Design review of a minibinder against a Stenotrophomonas JAB domain-containing protein

Target, a JAB domain-containing protein from Stenotrophomonas: MIAAGVLQGAGHVLLEDAAMHLVRAYRQDQPKTPEAGGVLLGFRRGNHLQVTHATPPGQDDKRSRTSFCRAAAGHQTAARKHWRMHDEEGDYVGEWHTHPEDMPAPSTIDLQEWSIVMKRNPGKPMIFLIVGRKEEWFGVGLNGLLNAFIPMALP

Starting binder: SSSGLIVGNVYYNPNEPPSIESVKSLMEQHLDLAIKVMKILPESLREKIIESFSEALERVIRRFAGLVDVEELEEFAEELVERLRRQ

Predicted structure:
Amino acid sequence: MIAAGVLQGAGHVLLEDAAMHLVRAYRQDQPKTPEAGGVLLGFRRGNHLQVTHATPPGQDDKRSRTSFCRAAAGHQTAARKHWRMHDEEGDYVGEWHTHPEDMPAPSTIDLQEWSIVMKRNPGKPMIFLIVGRKEEWFGVGLNGLLNAFIPMALP
Amino acid sequence: SSSGLIVGNVYYNPNEPPSIESVKSLMEQHLDLAIKVMKILPESLREKIIESFSEALERVIRRFAGLVDVEELEEFAEELVERLRRQ
């Protein structure tokens, strides 16, 4: 597998405060806090990605300390419909979920699920976000290739 | 509040074992991004941009701590922060 993803897209990714604030509120800070997750929404602007929102866990999602099962593609469908209803320029740009460890890394299950997401969205960079207790793991997937990144905060 | 988090083309392959050279390359890519941000944002934000860059380098070092020599990376981070200040 070629690890050429450092140069893929060549664009910028902006993760806005509203999206980051929502996902960070679900950190698994307590022993019984269930895993949470949802989708990331925003805009595809040329080869740049802008994440403006994250959806919270839905009532149909199954959650435990160590697993999160999003109900079918309900988050993706509802989020896409919502964006289309409001301005037709918004898009589904990725997915997020929590891990109970301080510094998360993707599991084998995560990688398998993300491979499916990439196959459903060919040619579209997808953002994958894992929220740990202290830090986050960030990645971009495109056409079966996954690269990680470490963002810089904008003042 | 802050405007958010940004990454340009600052990526690494999570499936590849890190090396001191690959981590330094990632840190240099962050410097390139910081320089671009400094040119776009108002001069009054210069010190905040330098602080954000320094914090991003600390996150890089933390991500790879235990896998590579942290002391060498910390020295390199200080050099890169100084290079940004000279921009």
């Amino acid at each position: 597998m070629i690890a050429a993803g450092v140069l893929q897209g060549a664009g910028h990714v902006l993760l806005e405060d509203a999206a980051m604030h929502l996902v960070r509120a679900y950190r698994q800070d307590q022993p019984k806090t269930p895993e949470a997750g949802g989708v990331l929404l925003g805009f595809r602007r040329g080869n740049h990605l802008q994440v403006t929102h994250a959806t919270p866990p839905g009532q149909d999602d199954k959650r435990s300390r160590t697993s999160f099962c999003r109900a079918a593609a309900g988050h993706q469908t509802a989020a896409r419909k919502h964006w289309r209803m409001h301005d037709e320029e918004g898009d589904y740009v990725g997915e997020w979920h929590t891990h109970p460890e301080d510094m998360p890394a993707p599991s084998t299950i995560d990688l398998q699920e993300w491979s499916i997401v990439m196959k459903r969205n060919p040619g579209k960079p997808m953002i994958f976000l894992i929220v740990g207790r202290k830090e986050e793991w960030f990645g971009v997937g495109l056409n079966g290739l996954l690269n990680a990144f470490i963002p810089m905060a904008l003042p | 509040s802050s405007s958010g988090l940004i990454v340009g083309n600052v990526y690494y392959n999570p499936n590849e074992p890190p090396s001191i050279e690959s981590v330094k390359s990632l840190m240099e890519q962050h410097l390139d991004l910081a320089i671009k941000v400094m040119k776009i944002l108002p001069e009054s934000l210069r010190e905040k941009i330098i602080e954000s860059f320094s914090e991003a380098l600390e996150r890089v070092i933390r991500r790879f701590a235990g896998l590579v020599d942290v002391e060498e990376l910390e020295e390199f981070a200080e050099e890169l922060v100084e290079r940004l200040r000279r921009q």

All structures and binding effects here were computed rather than measured, and may be mistaken.

Round 1 made the swap N13Y in a loop of the starting binder, the first incumbent. N13 had only grazed target L146 and N147. Predicted affinity was far lower. The tyrosine made just faint contact with target V6, while binder P14 lost target W137 and N147, and binder R63 lost target M103. The large ring probably disturbed the seating of the proline beside it.

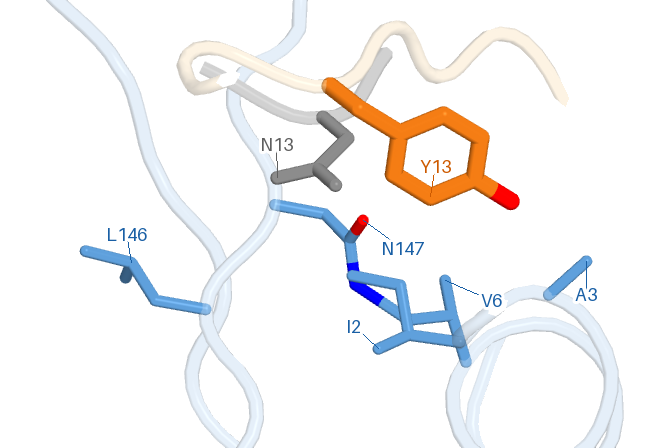
N13Y near target V6, L146 and N147, with the old side chain gray, the new one orange and target residues blue. Throughout, dashed lines are the polar contacts of just the one model drawn; some don't hold up in repeat predictions, and the text doesn't count them.

Round 2 combined L41I, in a loop, with A56N, in the second helix. L41 had rested against target P155, and A56 against target M152. The pair was predicted to be severely damaging. I41 had no lasting contact, while N56 kept M152 and hydrogen-bonded to the backbone of target P151. Lost hydrophobic contact or a polar group beside the methionine could have been responsible.

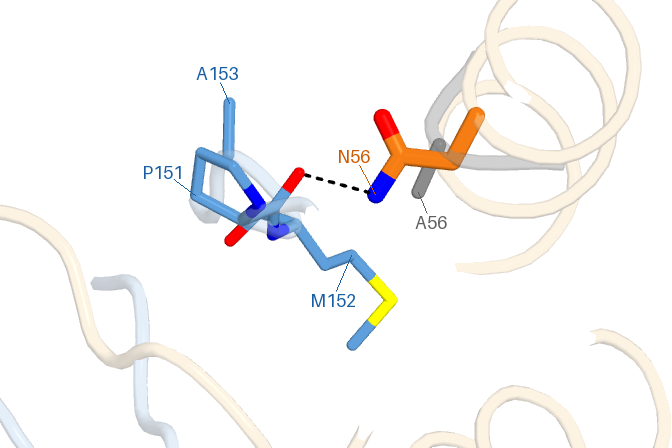
A56N with target P151, M152 and A153.

Round 3 tried S2G near the binder's N-terminus, where the serine had brushed target D17. The swap was predicted to be tolerated, and the incumbent stayed. The glycine made no consistent contact, and binder G4 lost its hydrogen bond to D17, suggesting that neither interaction mattered much.

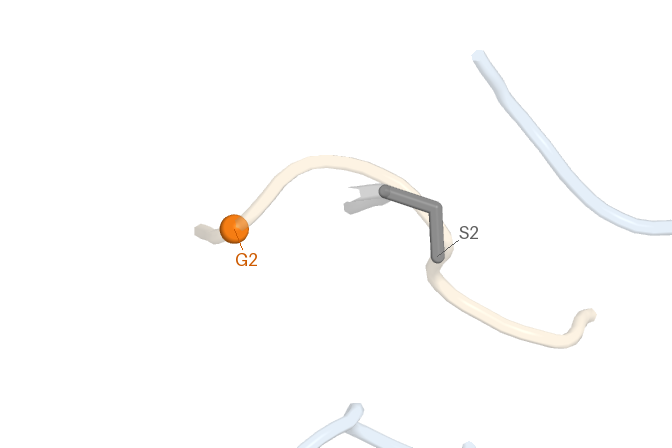
S2G, with the old binder laid onto the new pose and no target residue close enough to draw.

Round 4 paired G8P in the first strand with H30L in the first helix. G8 had lain loosely along target G11, H12 and V13, and H30 had hydrogen-bonded to the backbone of target I150. Predicted affinity was lower. P8 sat against target P151, and L30 only skimmed I150. Proline lacks the amide hydrogen used in strand pairing, which made it a plausible cause, though the histidine's bond was lost too.

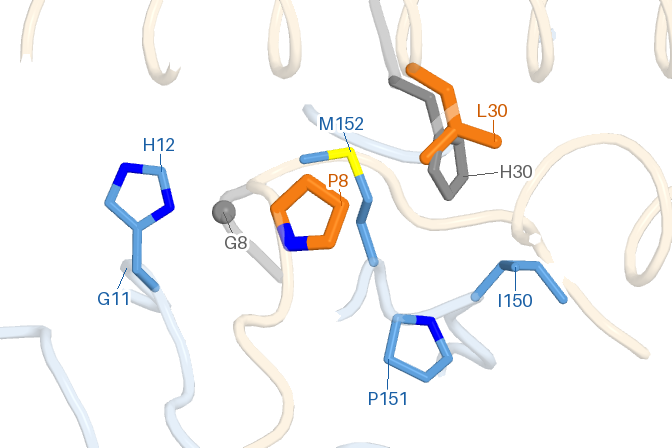
G8P and H30L with target G11, H12, I150, P151 and M152.

Round 5 introduced L33M in the first helix, where the leucine had lightly touched target H12 and M152. Predicted affinity was essentially unchanged, so the leucine remained. M33 and binder S52 both settled against target M152, while binder V37 lost it. The flexible side chain seemed to redistribute the packing without improving it.

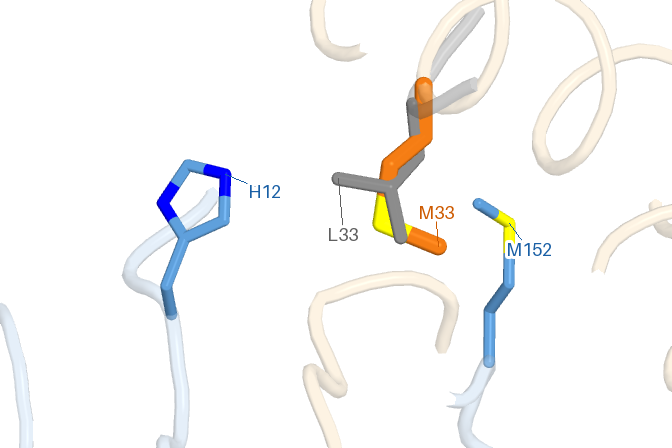
L33M with target H12 and M152.

Round 6 made the swaps S3D and I6D. S3 had been in slight contact with target E16, D17, L154 and P155. I6, in the first strand, had paired its backbone with target M152 and leaned on both M152 and L154. Together the swaps were predicted to be highly damaging. The binder shifted, and neither aspartate held a contact. A charge among hydrophobic side chains was a likely problem, and the target's acidic E16 and D17 may also have repelled D3.

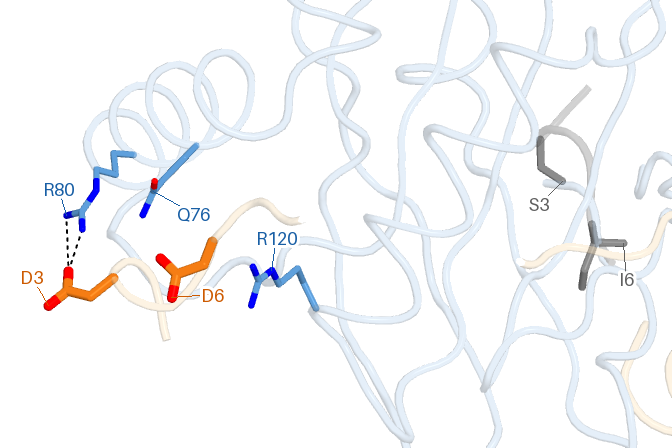
I6D and S3D with target Q76, R80 and R120, the old binder laid onto the new pose.

Round 7 shortened a binder loop residue with E16D. The glutamate had no regular contact with the target. Predicted affinity fell sharply. The aspartate made no contact either, but the binder moved, its Y11 losing target F149 and its Y12 losing the backbone bond to target A148. The contacts did not explain why so small a change moved it.

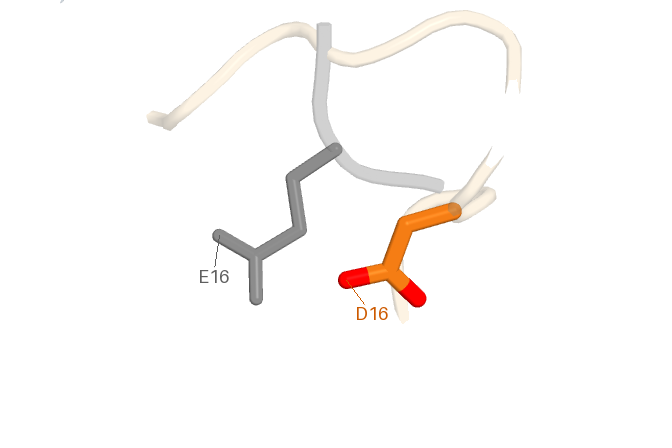
E16D, with the old binder laid onto the new pose and no target residue within drawing range.

Round 8 joined N13V to F64W in the second helix. N13 had been at the edge of target L146 and N147, and F64 at the edge of target I150. The prediction was strongly damaging. No reliable bound arrangement emerged, so there were no contacts to interpret. As in round 1, the loop may have needed asparagine to keep its shape, but the bulky tryptophan could also have contributed.

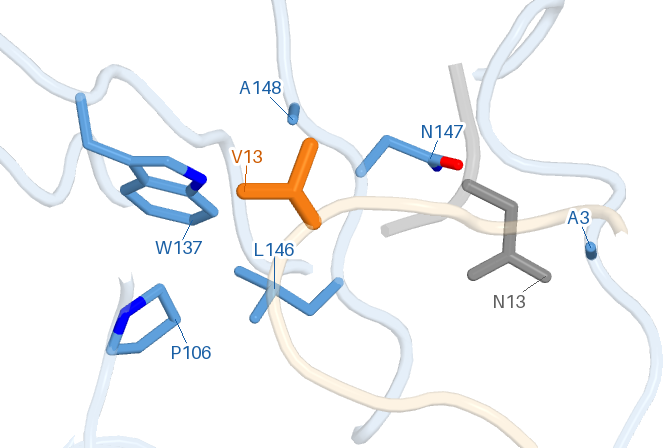
N13V with target W137, L146, N147 and A148, the variant laid onto the earlier design's pose.

Round 9 changed the second helix with V60T and R63K. Both original residues had lain against target I150, and R63 had also touched target M103 and hydrogen-bonded to the backbones of target P104 and E136. Predicted affinity was much lower. T60 and K63 kept only I150. Lysine preserves the charge but lacks the broad guanidinium group that can bridge backbone carbonyls. That was the likelier loss, although threonine also made a hydrophobic contact more polar.

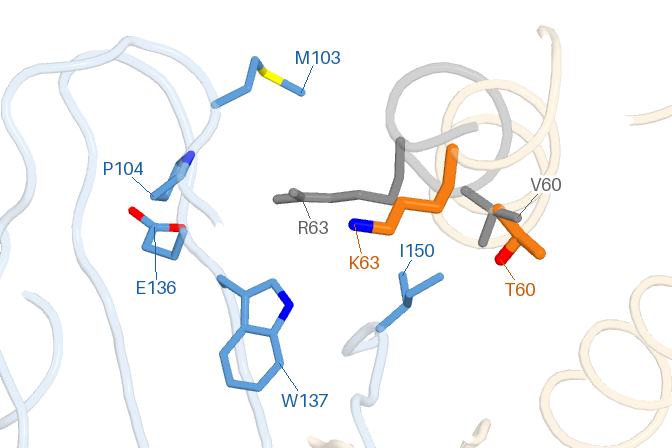
R63K and V60T with target M103, P104, E136, W137 and I150.

Round 10 tested L5I with P14L. Binder L5 had paired its backbone with target L15 and filled a hydrophobic pocket of target L15, M20, F138, P151 and A153. Binder P14 had rested on target W137, L146, N147 and A148. The combination was predicted to be damaging. I5 lay outside the pocket, against target L154, while L14 kept most of the proline's partners. Leaving the pocket probably cost more, though the swaps were not separated.

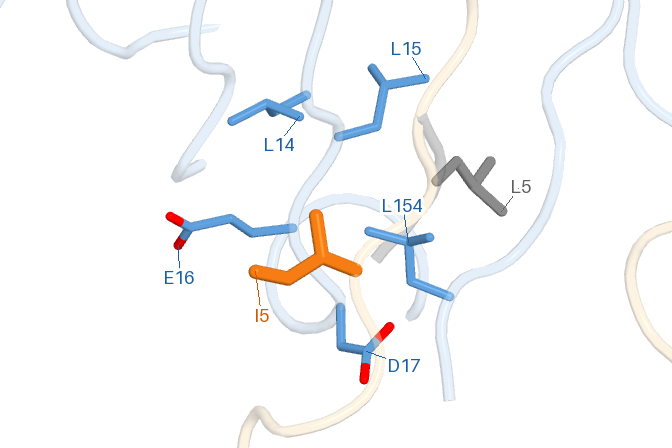
L5I with target L14, L15, E16, D17 and L154, the old binder laid onto the new pose.

Round 11 made the swap S3T, replacing the serine that had grazed target E16, D17, L154 and P155. This was predicted to be tolerated, without displacing the incumbent. Threonine touched only D17, and weakly, and binder G4 again lost its bond to that residue. A small neutral side chain appeared to be enough here.

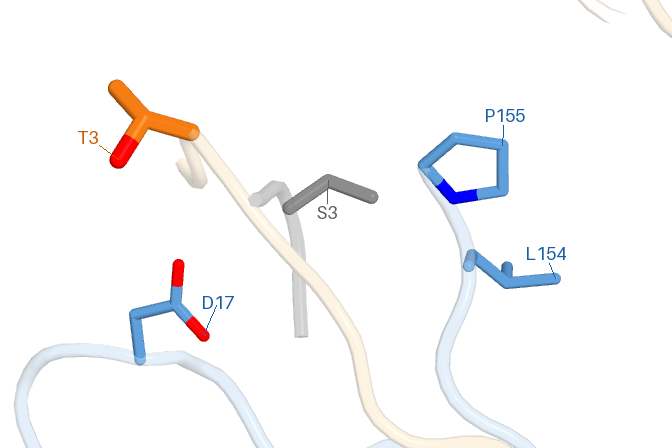
S3T with target D17, L154 and P155.

Round 12 combined I6L with H30L. I6 had been held against target M152 and L154, and H30 had bonded to the backbone of target I150. The pair was predicted to be advantageous and became the incumbent. L6 took over the pocket of target L15, M20, F138, P151 and A153, along with the backbone bond to L15. Binder L5 moved out to target L14, E16 and L154, so the strand had apparently slid by one residue. L30 only skimmed I150. The new register was the likely source of the gain, but neither swap was tested alone.

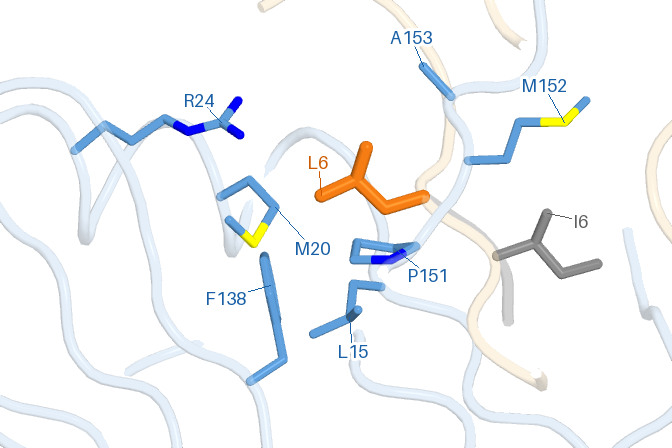
I6L with target L15, M20, R24, F138, P151, M152 and A153.

Round 13 placed I49A and A56P in the second helix of the new incumbent. I49 had supported target P155, and A56 had been in light contact with target I150, P151 and M152. Predicted affinity dropped steeply. A49 hardly reached P155, and although P56 met M152, binder V37 lost that residue and binder L45 lost P155. A smaller side chain and a helix-distorting proline could each have loosened the hold on the target's C-terminal tail.

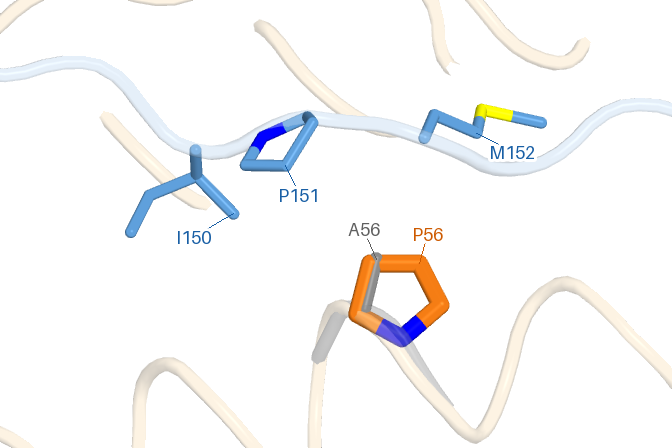
A56P with target I150, P151 and M152.

Round 14 tried L5R. In the incumbent, L5 had lain against target L14, E16 and L154, pairing its backbone with L154. Predicted affinity was higher, and the swap was carried forward. Arginine kept those interactions and added a salt bridge to target E16, though binder G4, V37 and L45 each lost contact elsewhere. With L6 filling the pocket, position 5 apparently suited a side chain with a long nonpolar stem and a positive tip.

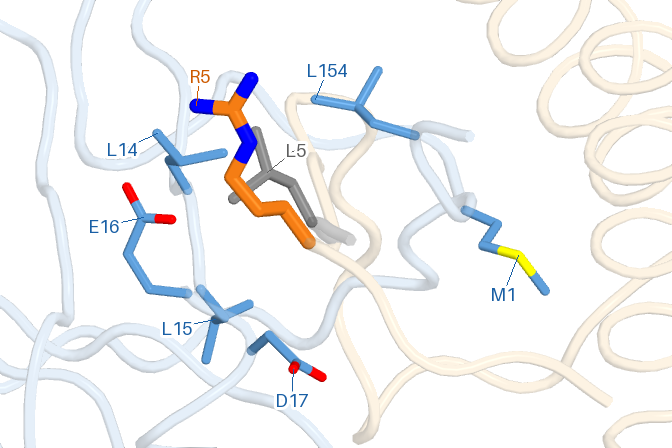
L5R with target M1, L14, L15, E16, D17 and L154.

Round 15 made the swap L33I, at a leucine that by then rested against target M152. It was predicted to be very damaging. I33 had no stable contact, and binder F53 met M152 instead. Leucine and methionine had both been able to reach that residue, so isoleucine's branching close to the backbone probably cost it reach or fitted the helix poorly.

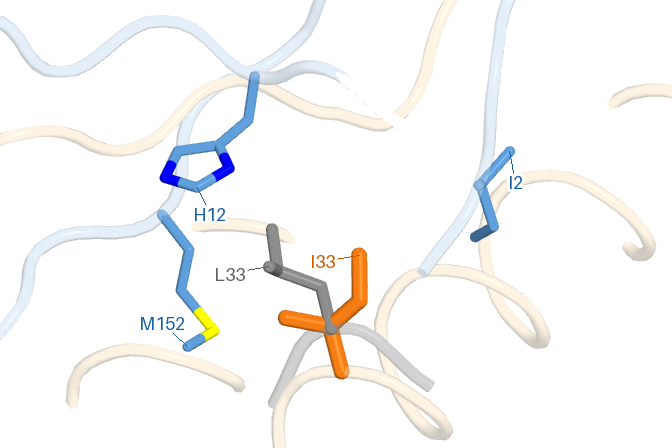
L33I with target I2, H12 and M152.

Round 16 tested F64M in the second helix, where the phenylalanine had no persistent target contact in the incumbent. The swap was predicted to be tolerated and was not kept. Methionine also stayed clear of the target, consistent with a position that contributed little directly.

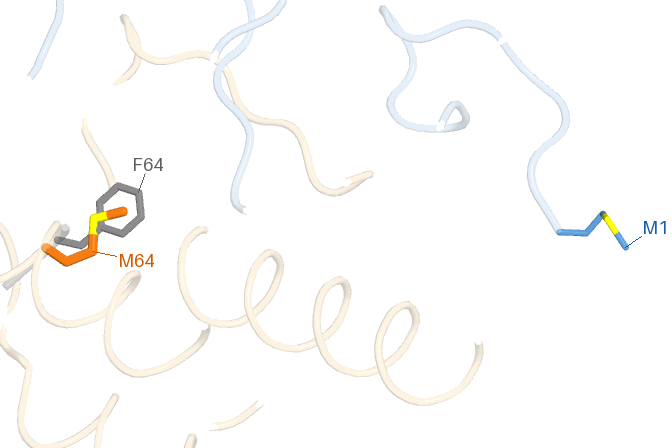
F64M with target M1.

Round 17 paired G8I with E16D. Binder G8 had formed a backbone bond with target V13, and binder E16 had brushed target M1. Predicted affinity was far lower. I8 paired with target M152 instead, binder L6 moved to target L154, and binder R5 lost its salt bridge, suggesting that the strand had slipped out of register. D16 made no lasting contact. E16D alone had been predicted to be damaging in round 7, so G8I could not take all the blame.

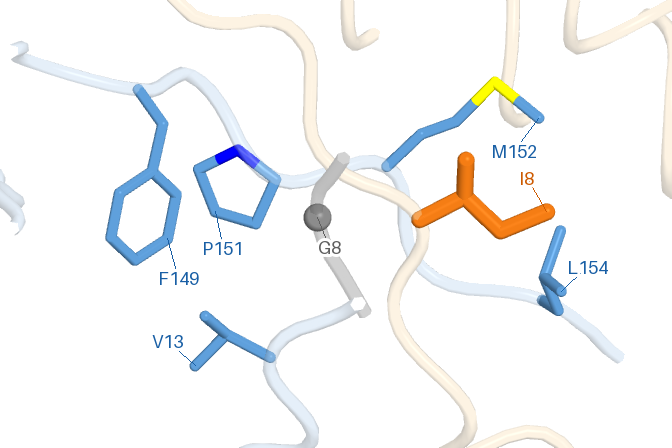
G8I with target V13, F149, P151, M152 and L154.

The best design was the incumbent from round 14, carrying L5R, I6L and H30L. Its predicted affinity was far higher than the starting binder's, and its interface was modelled with confidence.

Final binder: SSSGRLVGNVYYNPNEPPSIESVKSLMEQLLDLAIKVMKILPESLREKIIESFSEALERVIRRFAGLVDVEELEEFAEELVERLRRQ

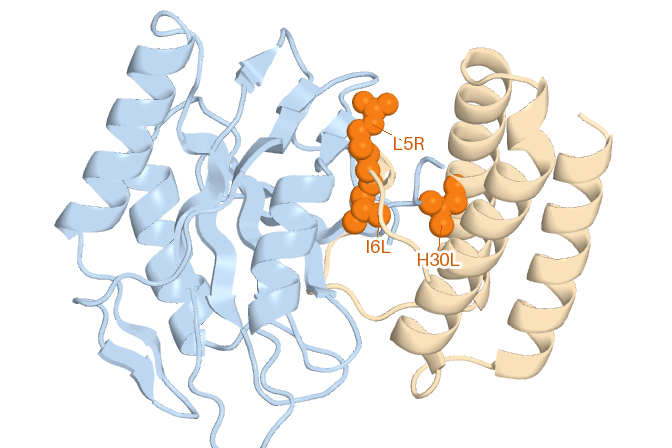
The final complex, with the target pale blue, the binder pale orange and side chains that differ from the start shown as orange spheres.

The predictions favored a binder strand running between the target's V13 to L15 segment and its C-terminal tail, with backbone bonds to both. Along it, they favored leucine at binder position 6 for the pocket around target M20 and F138, arginine at 5 for target E16 once that pocket was filled, valine at 7 against target H12 and L154, and glycine at 8. Further on, binder Y11 and Y12 laid aromatic rings along target N147 to I150, and binder P14 covered target W137.

On the helical side, the preferred design used hydrophobic residues to hold the target's tail: binder L33, A34 and A56 at target M152, binder V37 at target L154, binder L41 and I49 at target P155, and binder V60 at target I150. Binder R62 formed a salt bridge with target E135, and binder R63 bonded to the backbones of target P104 and E136.

The predictions argued most clearly against tyrosine at binder position 13, aspartate at 16 and isoleucine at 33. Evidence from paired swaps also discouraged a negative charge in the first strand, proline at 8 or 56, trimming I49 and lysine in place of R63. Conservative swaps at binder positions 2, 3 and 64 left predicted affinity about the same.